# Mutating a minibinder against a DUF2441 domain-containing protein

Target, a DUF2441 domain-containing protein or possibly one domain of it: MEQYTTYRVKGKEIGLTFLFKYTLNGDLNGFEVAEGVLEDKQMSWLFSPRFPATESLIKANWINNTDICSKFDISIKPADISFNAMWTIFEYKVGKLEAEKEYKKMKEAEIIECMIAIPGYLKHIRENSIAQIHLCRYISKKRYQDELPTSPKGKNENPLLRNLAYKKTEK

Starting binder, 75 residues: MPSRKVRELRRRVREISAVLVVLFRLHIKYLRKGDKRKAKFIKGLIEKYLSIFERTRRELRREIRKDERRRRRRR

Computed backbone of the complex, before any changes:
């Protein structure tokens, strides 16, 4: 289960709707023209320096932009950062009561930091045959702040990157 | 209600959009790392896939117009 903040950008009179999805770290995870078809002028307008390739950019350049908001209604579906979401992402479902007590002590920024870190932690322990600690300990000891070493044997393979890498050099 | 060709082109546009998302993420990743060579390579791929997206989008628009004309003739 991946947690995304979704920005829905719906034209007030224009039959266009964009969806922009961002991870908790603010990286673009999804873009879709959910309604309508871009005309040439709109294509050039969108795929320009204004394209919101990060959540910081859509917040800085779209949300309070008078010209954009005059033509589009922007609604935001926040990422699910609830305890149940964290519990699910952590996967090792031991000590739920204690973990929830620790979660309730966290500020929102700490919850986000923790949820961002969990996938990398799980990858790290799996690749290095390390036992997973309980979520309550992960929170209470702030293990989500650990700077995990890069495994020499670990490979970060994205299937699309693998296909793109086939075009190595063109002389 | 839309024709099979329109449905297929919408699917292709969605697929190209998914590729562009991965490419934008990688581009920013390599810019943040200072890996200018990989960032330049990814930017080139973004440009390629934007060209494909543009062509596919134009074809989709044409086919939507054809579907609209067929519906207007029906009585």
């Amino acid at each position: 289960m991946e947690q995304y903040t979704t920005y829905r950008v719906k034209g007030k009179e224009i039959g266009l709707t964009f969806l922009f999805k961002y991870t908790l770290n603010g990286d673009l995870n999804g873009f879709e023209v959910a309604e309508g078809v871009l005309e040439d002028k709109q294509m050039s307008w969108l795929f320009s320096p204004r394209f919101p390739a990060t959540e910081s950019l859509i917040k800085a350049n779209w949300i309070n932009n008078t010209d954009i908001c005059s033509k589009f209604d922007i609604s935001i579906k926040p990422a699910d950062i609830s305890f149940n979401a964290m519990w699910t992402i952590f996967e090792y479902k031991v000590g739920k009561l204690e973990a929830e007590k620790e979660y309730k002590k966290m500020k929102e920024a700490e919850i986000i930091e923790c949820m961002i870190a969990i996938p990398g932690y799980l990858k790290h322990i799996r690749e290095n045959s390390i036992a997973q600690i309980h979520l309550c300990r992960y929170i209470s000891k702030k293990r989500y702040q650990d700077e995990l070493p890069t495994s020499p044997k670990g490979k970060n393979e994205n299937p699309l990157l693998r296909n793109l890498a086939y075009k190595k050099t063109e002389k | 209600m839309p024709s099979r060709k329109v449905r297929e082109l919408r699917r292709r546009v969605r697929e190209i959009s998914a590729v562009l998302v991965v490419l934008f993420r990688l581009h920013i990743k390599y810019l943040r790392k200072g890996d200018k060579r990989k960032a330049k390579f990814i930017k080139g791929l973004i440009e390629k896939y934007l060209s494909i997206f543009e062509r596919t989008r134009r074809e989709l628009r044409r086919e939507i117009r054809k579907d609209e004309r067929r519906r207007r003739r029906r009585r």

The site on the target includes strand residues such as G30 and F31, loop residues such as L28, L38 and F47, and helical residues such as D40, M43 and L161. It offers a mix of hydrophobic side chains, acidic groups and backbone atoms. The binder's mutations fall in two helices, and it begins without a reliably modeled position on the target.

Every structure and effect on binding here comes from a prediction model, not from measurement. Each variant is built on the running best and compared with it.

## 1. F53→Y

With F53→Y in the binder's second helix, predicted affinity decreases relative to the starting design. Tyrosine adds a hydroxyl to the phenylalanine ring, but neither version docks reliably, so there are no contacts to explain the loss. F53 stays.

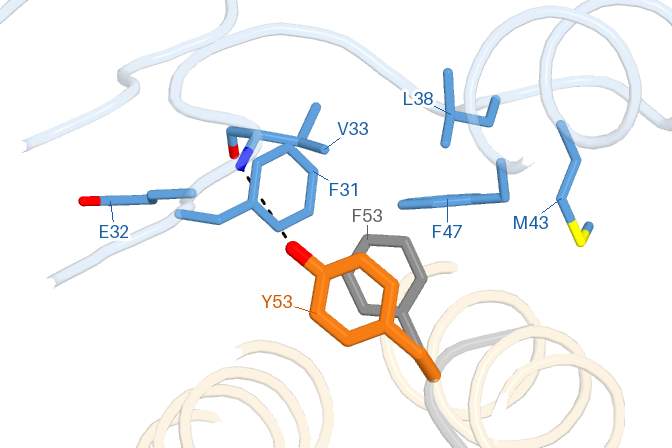
F53→Y near target F31, L38, M43 and F47, with the old side chain gray, the new one orange and target residues blue. Here and below, any dashes link polar atoms that lie close in one sampled model; the description keeps to bonds found in a majority of the models.

## 2. V22→K

V22→K in the first helix produces looser predicted binding than the running best. A long, charged side chain replaces a short hydrophobic one. The placement is uncertain before and after, leaving the cause unclear, and V22 is kept.

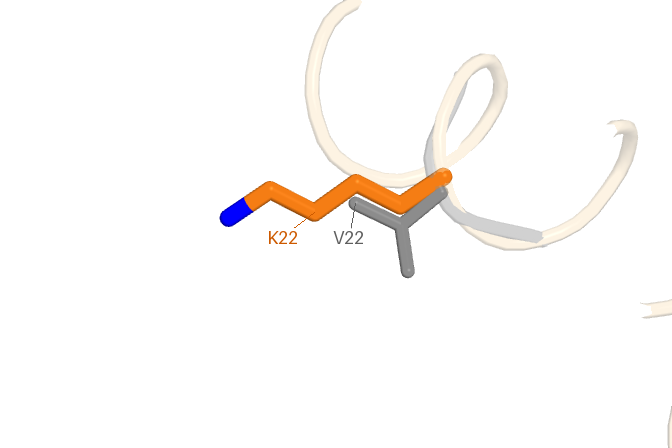
V22→K in superimposed binders, with no target residue close enough to draw.

## 3. V21→A

Introduced into the first helix, V21→A is a large improvement for predicted binding. A well-defined complex emerges, with A21 resting against target L28 and G30.

Glycine has no side chain, so a helix can come very close to the strand there. Alanine's single methyl probably permits an approach that branched valine obstructs. This variant becomes the running best.

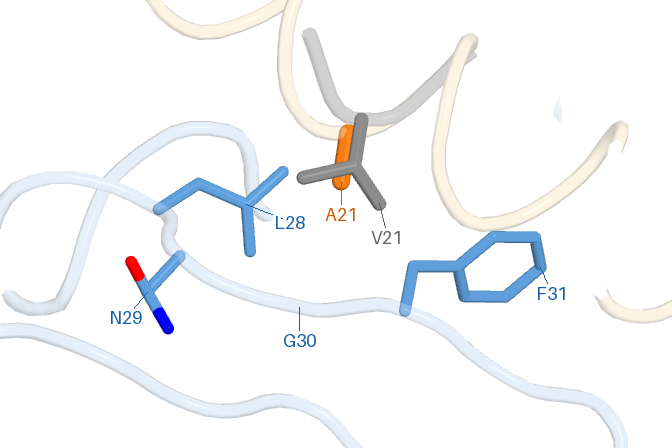
V21→A beside target L28, N29, G30 and F31.

## 4. F53→Y with A21 in place

Swapped into the new running best, F53→Y severely impairs predicted binding. F53 nestles among target L38, M43 and F47, whereas Y53 keeps only L38 and M43. The binder shifts, separating its A21 from target G30 and its R57 from target M43, and breaking the hydrogen bond from its R25 to target N29.

The hydroxyl may be hard to accommodate in this hydrophobic cluster with the surrounding binder residues as they are. F53 is retained.

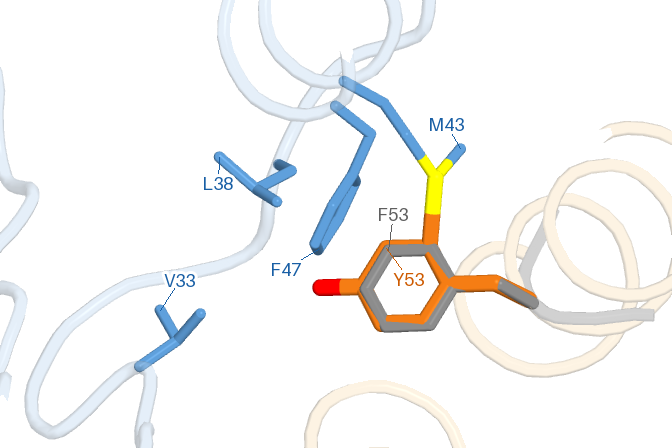
F53→Y in superimposed binders, near target V33, L38, M43 and F47.

## 5. L26→T and I28→D

Predicted binding under L26→T and I28→D, both in the first helix, is greatly impaired. Beforehand, L26 has no consistent contact and I28 lies against target A53 and T54. Afterward, the model finds no dependable placement.

Putting a charge where isoleucine packs could be costly, and both new residues favor helices less than the old ones. Their effects cannot be separated, and neither is kept.

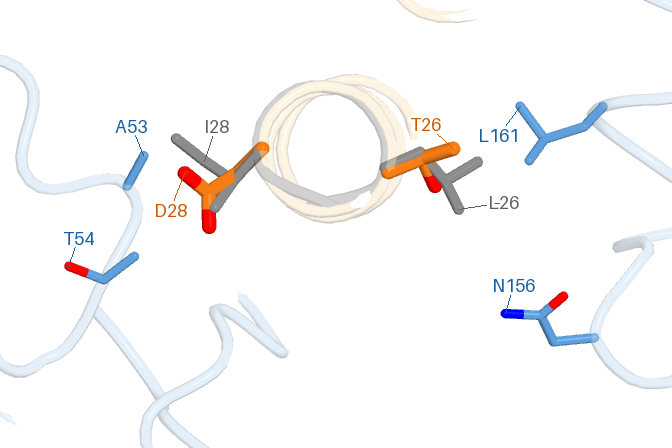
L26→T and I28→D in superimposed binders, near target A53, T54, N156 and L161.

## 6. S17→L

When S17→L is modeled in the first helix, the complex is strongly destabilized. S17 sits against target F31, one helical turn from binder A21, while the leucine variant has no convincing docked position. Although leucine often pairs well with an aromatic ring, there may be too little room in this arrangement. Serine stays.

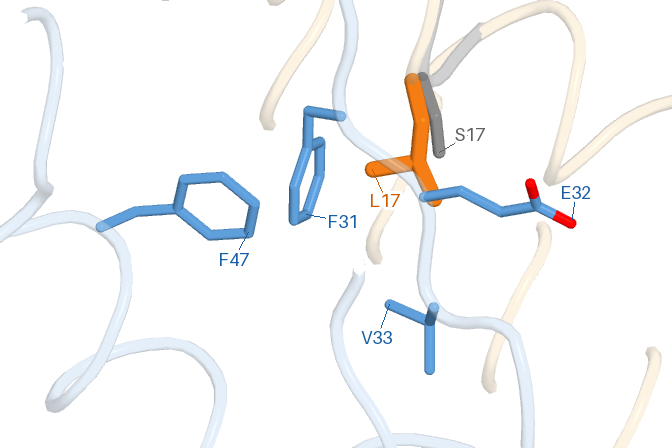
S17→L in superimposed binders, beside target F31, E32, V33 and F47.

## 7. V19→F and F53→N

With V19→F in the first helix and F53→N in the second, predicted affinity falls far below the running best. The binder adopts a different pose. F19 reaches target F47 and F51, where V19 had no regular partner, but N53 gives up the packing against L38, M43 and F47.

The new aromatic contacts apparently do not make up for those lost, though neither mutation is tested alone. Both are discarded.

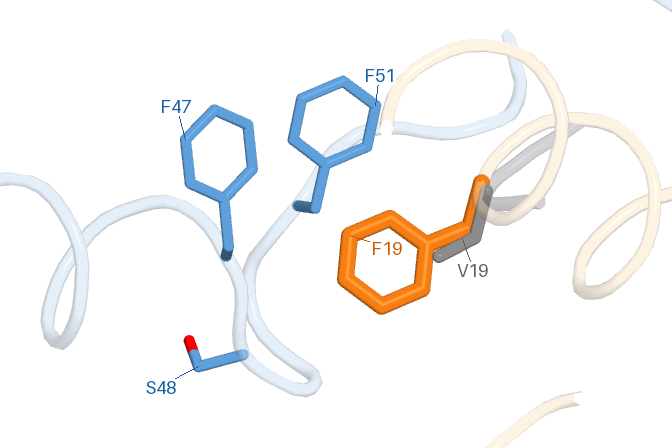
V19→F in superimposed binders, near target F47, S48 and F51.

## 8. L23→K

L23→K in the first helix produces much looser predicted binding. L23 makes no lasting contact with the target, yet the lysine variant no longer docks reliably. Direct contacts do not explain this, though leucine might help support the binder's own fold. L23 remains.

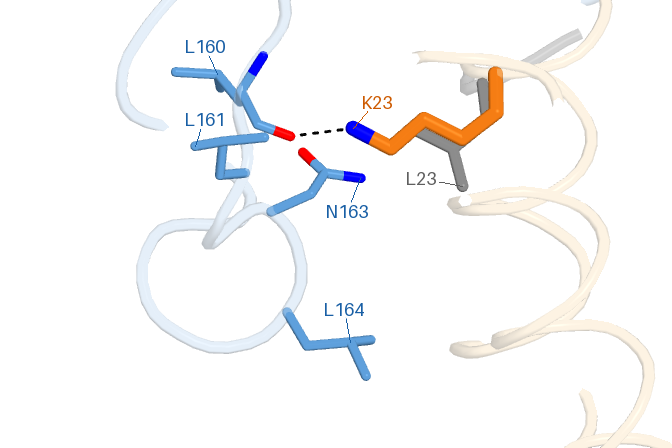
L23→K near target L160, L161, N163 and L164.

## 9. S17→T

Introduced into this binder, S17→T is a major setback for predicted binding. Position 17 trades target F31 for M43 and F47 as the binder shifts. Binder A21 leaves target L28 and G30 for F31, and binder R25 loses target D27. New contacts from binder F24 to target S48 and binder R57 to target E39 do not compensate.

Even one extra methyl seems enough to disturb the close fit along the strand. S17 is kept.

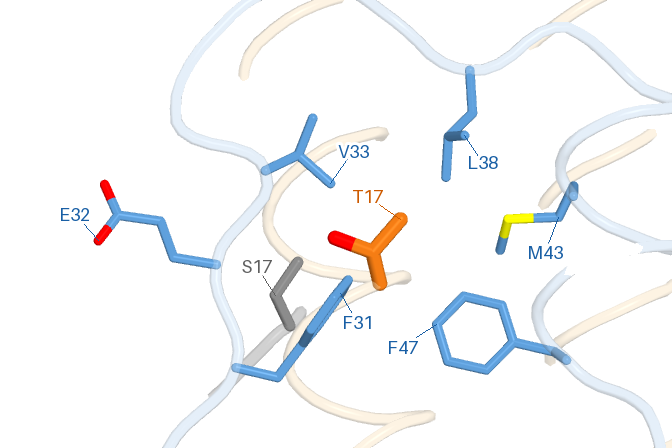
S17→T near target F31, V33, L38, M43 and F47.

## 10. F41→Y

Swapped into the second helix, F41→Y leaves predicted binding essentially unaltered. F41 has no persistent target contact, while Y41 touches target A165. This lies outside the main site and seems to add little, so the running best keeps F41.

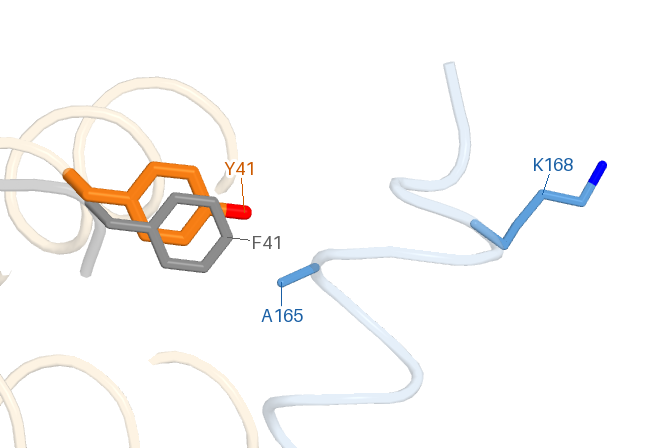
F41→Y near target A165 and K168.

## 11. A21→P

Predicted binding under A21→P is sharply impaired. Alanine's fit against target L28 and G30 gives way to an uncertain placement. Proline is compact, but it lacks the backbone NH needed for helical hydrogen bonding and probably distorts the first helix where it meets the strand. A21 stays.

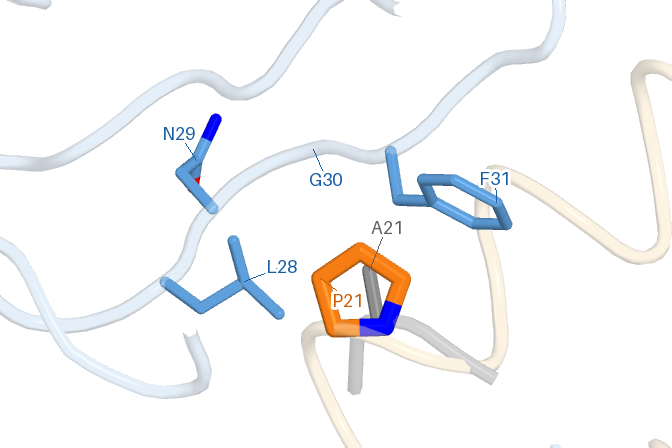
A21→P in superimposed binders, beside target L28, N29, G30 and F31.

## 12. F53→Y and R57→Y

When F53→Y and R57→Y are modeled together in the second helix, the complex is stabilized. Position 53 moves from target L38, M43 and F47 to F31 and F47. Y57 retains arginine's packing against target L38 and M43 and its hydrogen bond to the L38 backbone, but loses V37 and the salt bridge with D40.

As the binder shifts, its L20, F24 and E54 gain contacts with target F31, A53 and M43, respectively. Its A21 loses G30, its F24 loses F47, and its R25 loses the hydrogen bond to N29.

F53→Y alone is strongly unfavorable on this same background, so Y57 makes the difference, perhaps by covering L38 and M43 while Y53 settles toward F31. Whether Y57 would help without Y53 is untested. The pair is carried forward in the new running best.

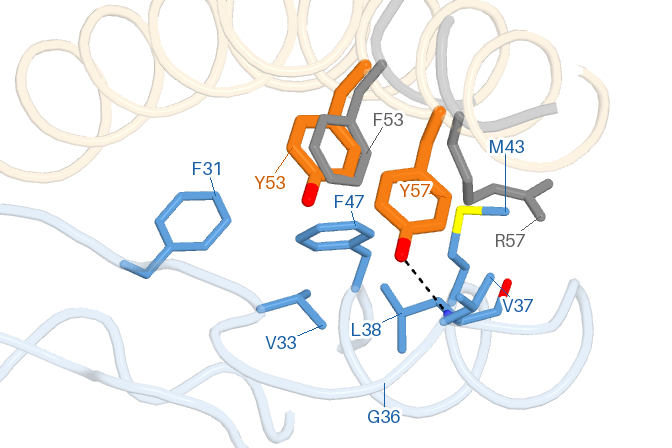
F53→Y and R57→Y among target F31, V37, L38, M43 and F47.

## 13. R25→I and L26→M

With R25→I and L26→M in the first helix, predicted affinity drops steeply. R25 lies against target D27 and L28 and hydrogen-bonds to the L28 backbone, while L26 only grazes target L161. The variant has no trustworthy pose.

Isoleucine's side chain cannot donate that hydrogen bond, making it the likelier cause, but methionine may contribute. Neither is adopted.

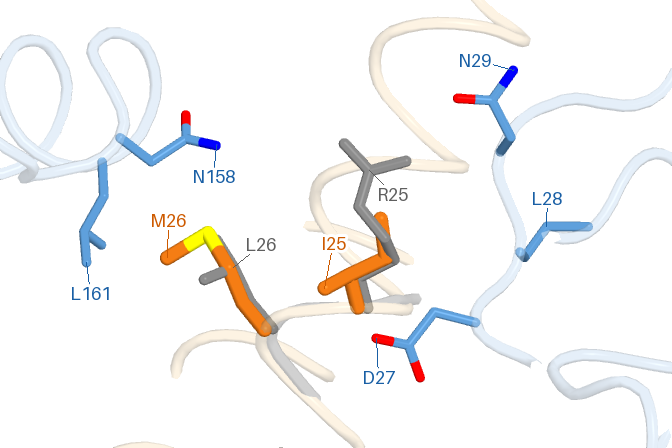
R25→I and L26→M in superimposed binders, near target D27, L28, N29 and L161.

## 14. Y53→I and R61→E

Y53→I and R61→E in the second helix produce roughly equivalent predicted binding. Y53 had contacted target F31 and F47. R61 had touched V37, hydrogen-bonded to the L38 backbone and formed salt bridges with E39 and D40. The binder now takes another pose, in which neither new residue consistently meets the target.

Glutamate would be expected to repel that acidic patch, and these contacts do not explain why the variant holds level. The running best is unchanged.

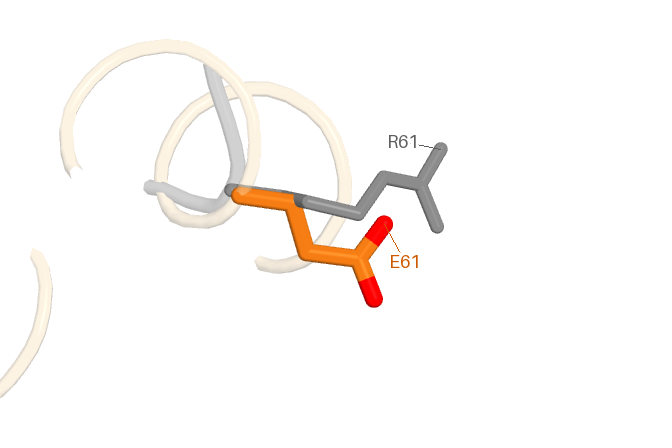
R61→E in superimposed binders, with no target residue close enough to draw.

## 15. S17→E and K48→P

Introduced together, S17→E in the first helix and K48→P in the second are about neutral for predicted binding. The binder docks differently, with E17 against target L161 in place of serine's contact with F31. Position 48 has no steady partner either way.

A larger residue at 17 is therefore tolerated here, but in another arrangement and alongside a proline that may reshape the second helix. Neither mutation is kept.

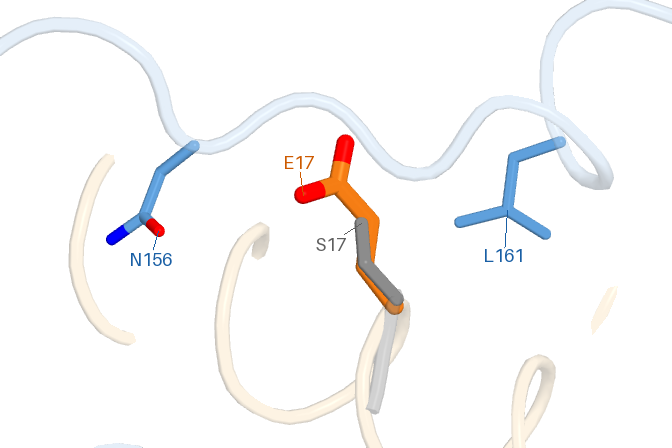
S17→E in superimposed binders, near target N156 and L161.

## The resulting design

The overall best is variant 12, carrying V21→A, F53→Y and R57→Y. It has a confidently modeled interface and is predicted to bind far better than the start.

Final binder: MPSRKVRELRRRVREISAVLAVLFRLHIKYLRKGDKRKAKFIKGLIEKYLSIYERTYRELRREIRKDERRRRRRR

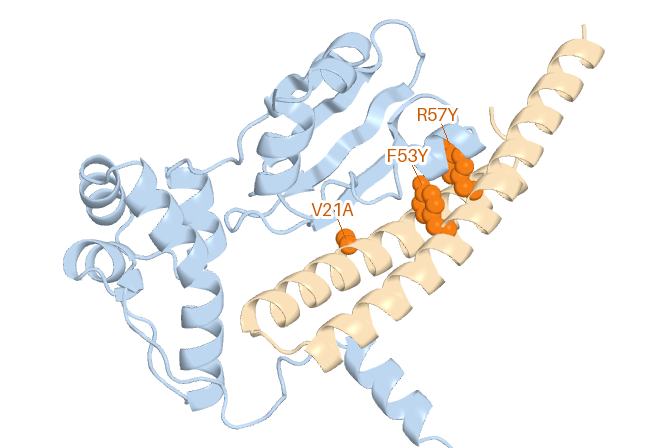
The whole final complex, with the target pale blue, the binder pale orange and the side chains at mutated positions 21, 53 and 57 as orange spheres.

## What the predictions favor for this target

On the binder's first helix, the predictions favor small residues facing the target's L28 to F31 stretch: alanine at 21 and serine at 17. Hydrophobic L20, F24 and I28 surround them in the model, covering target F31, L28, F51, A53 and T54. Binder R25 supplies a hydrogen bond to the target L28 backbone, and R32 pairs with target D27.

On the second helix, the favored combination is tyrosine at both 53 and 57, spanning target F31, F47, L38 and M43, with a hydrogen bond to the L38 backbone. Binder R58, R61 and R65 complement target E39 and D40, although the level result with E61 leaves their necessity uncertain.

For this pose, the predictions argue against valine or proline at 21, leucine or threonine at 17, lysine at 23, and tyrosine at 53 without its partner at 57. Removing hydrophobic packing at 28 or 53, or the hydrogen-bond donor at 25, also looks risky, though that evidence comes only from paired mutations.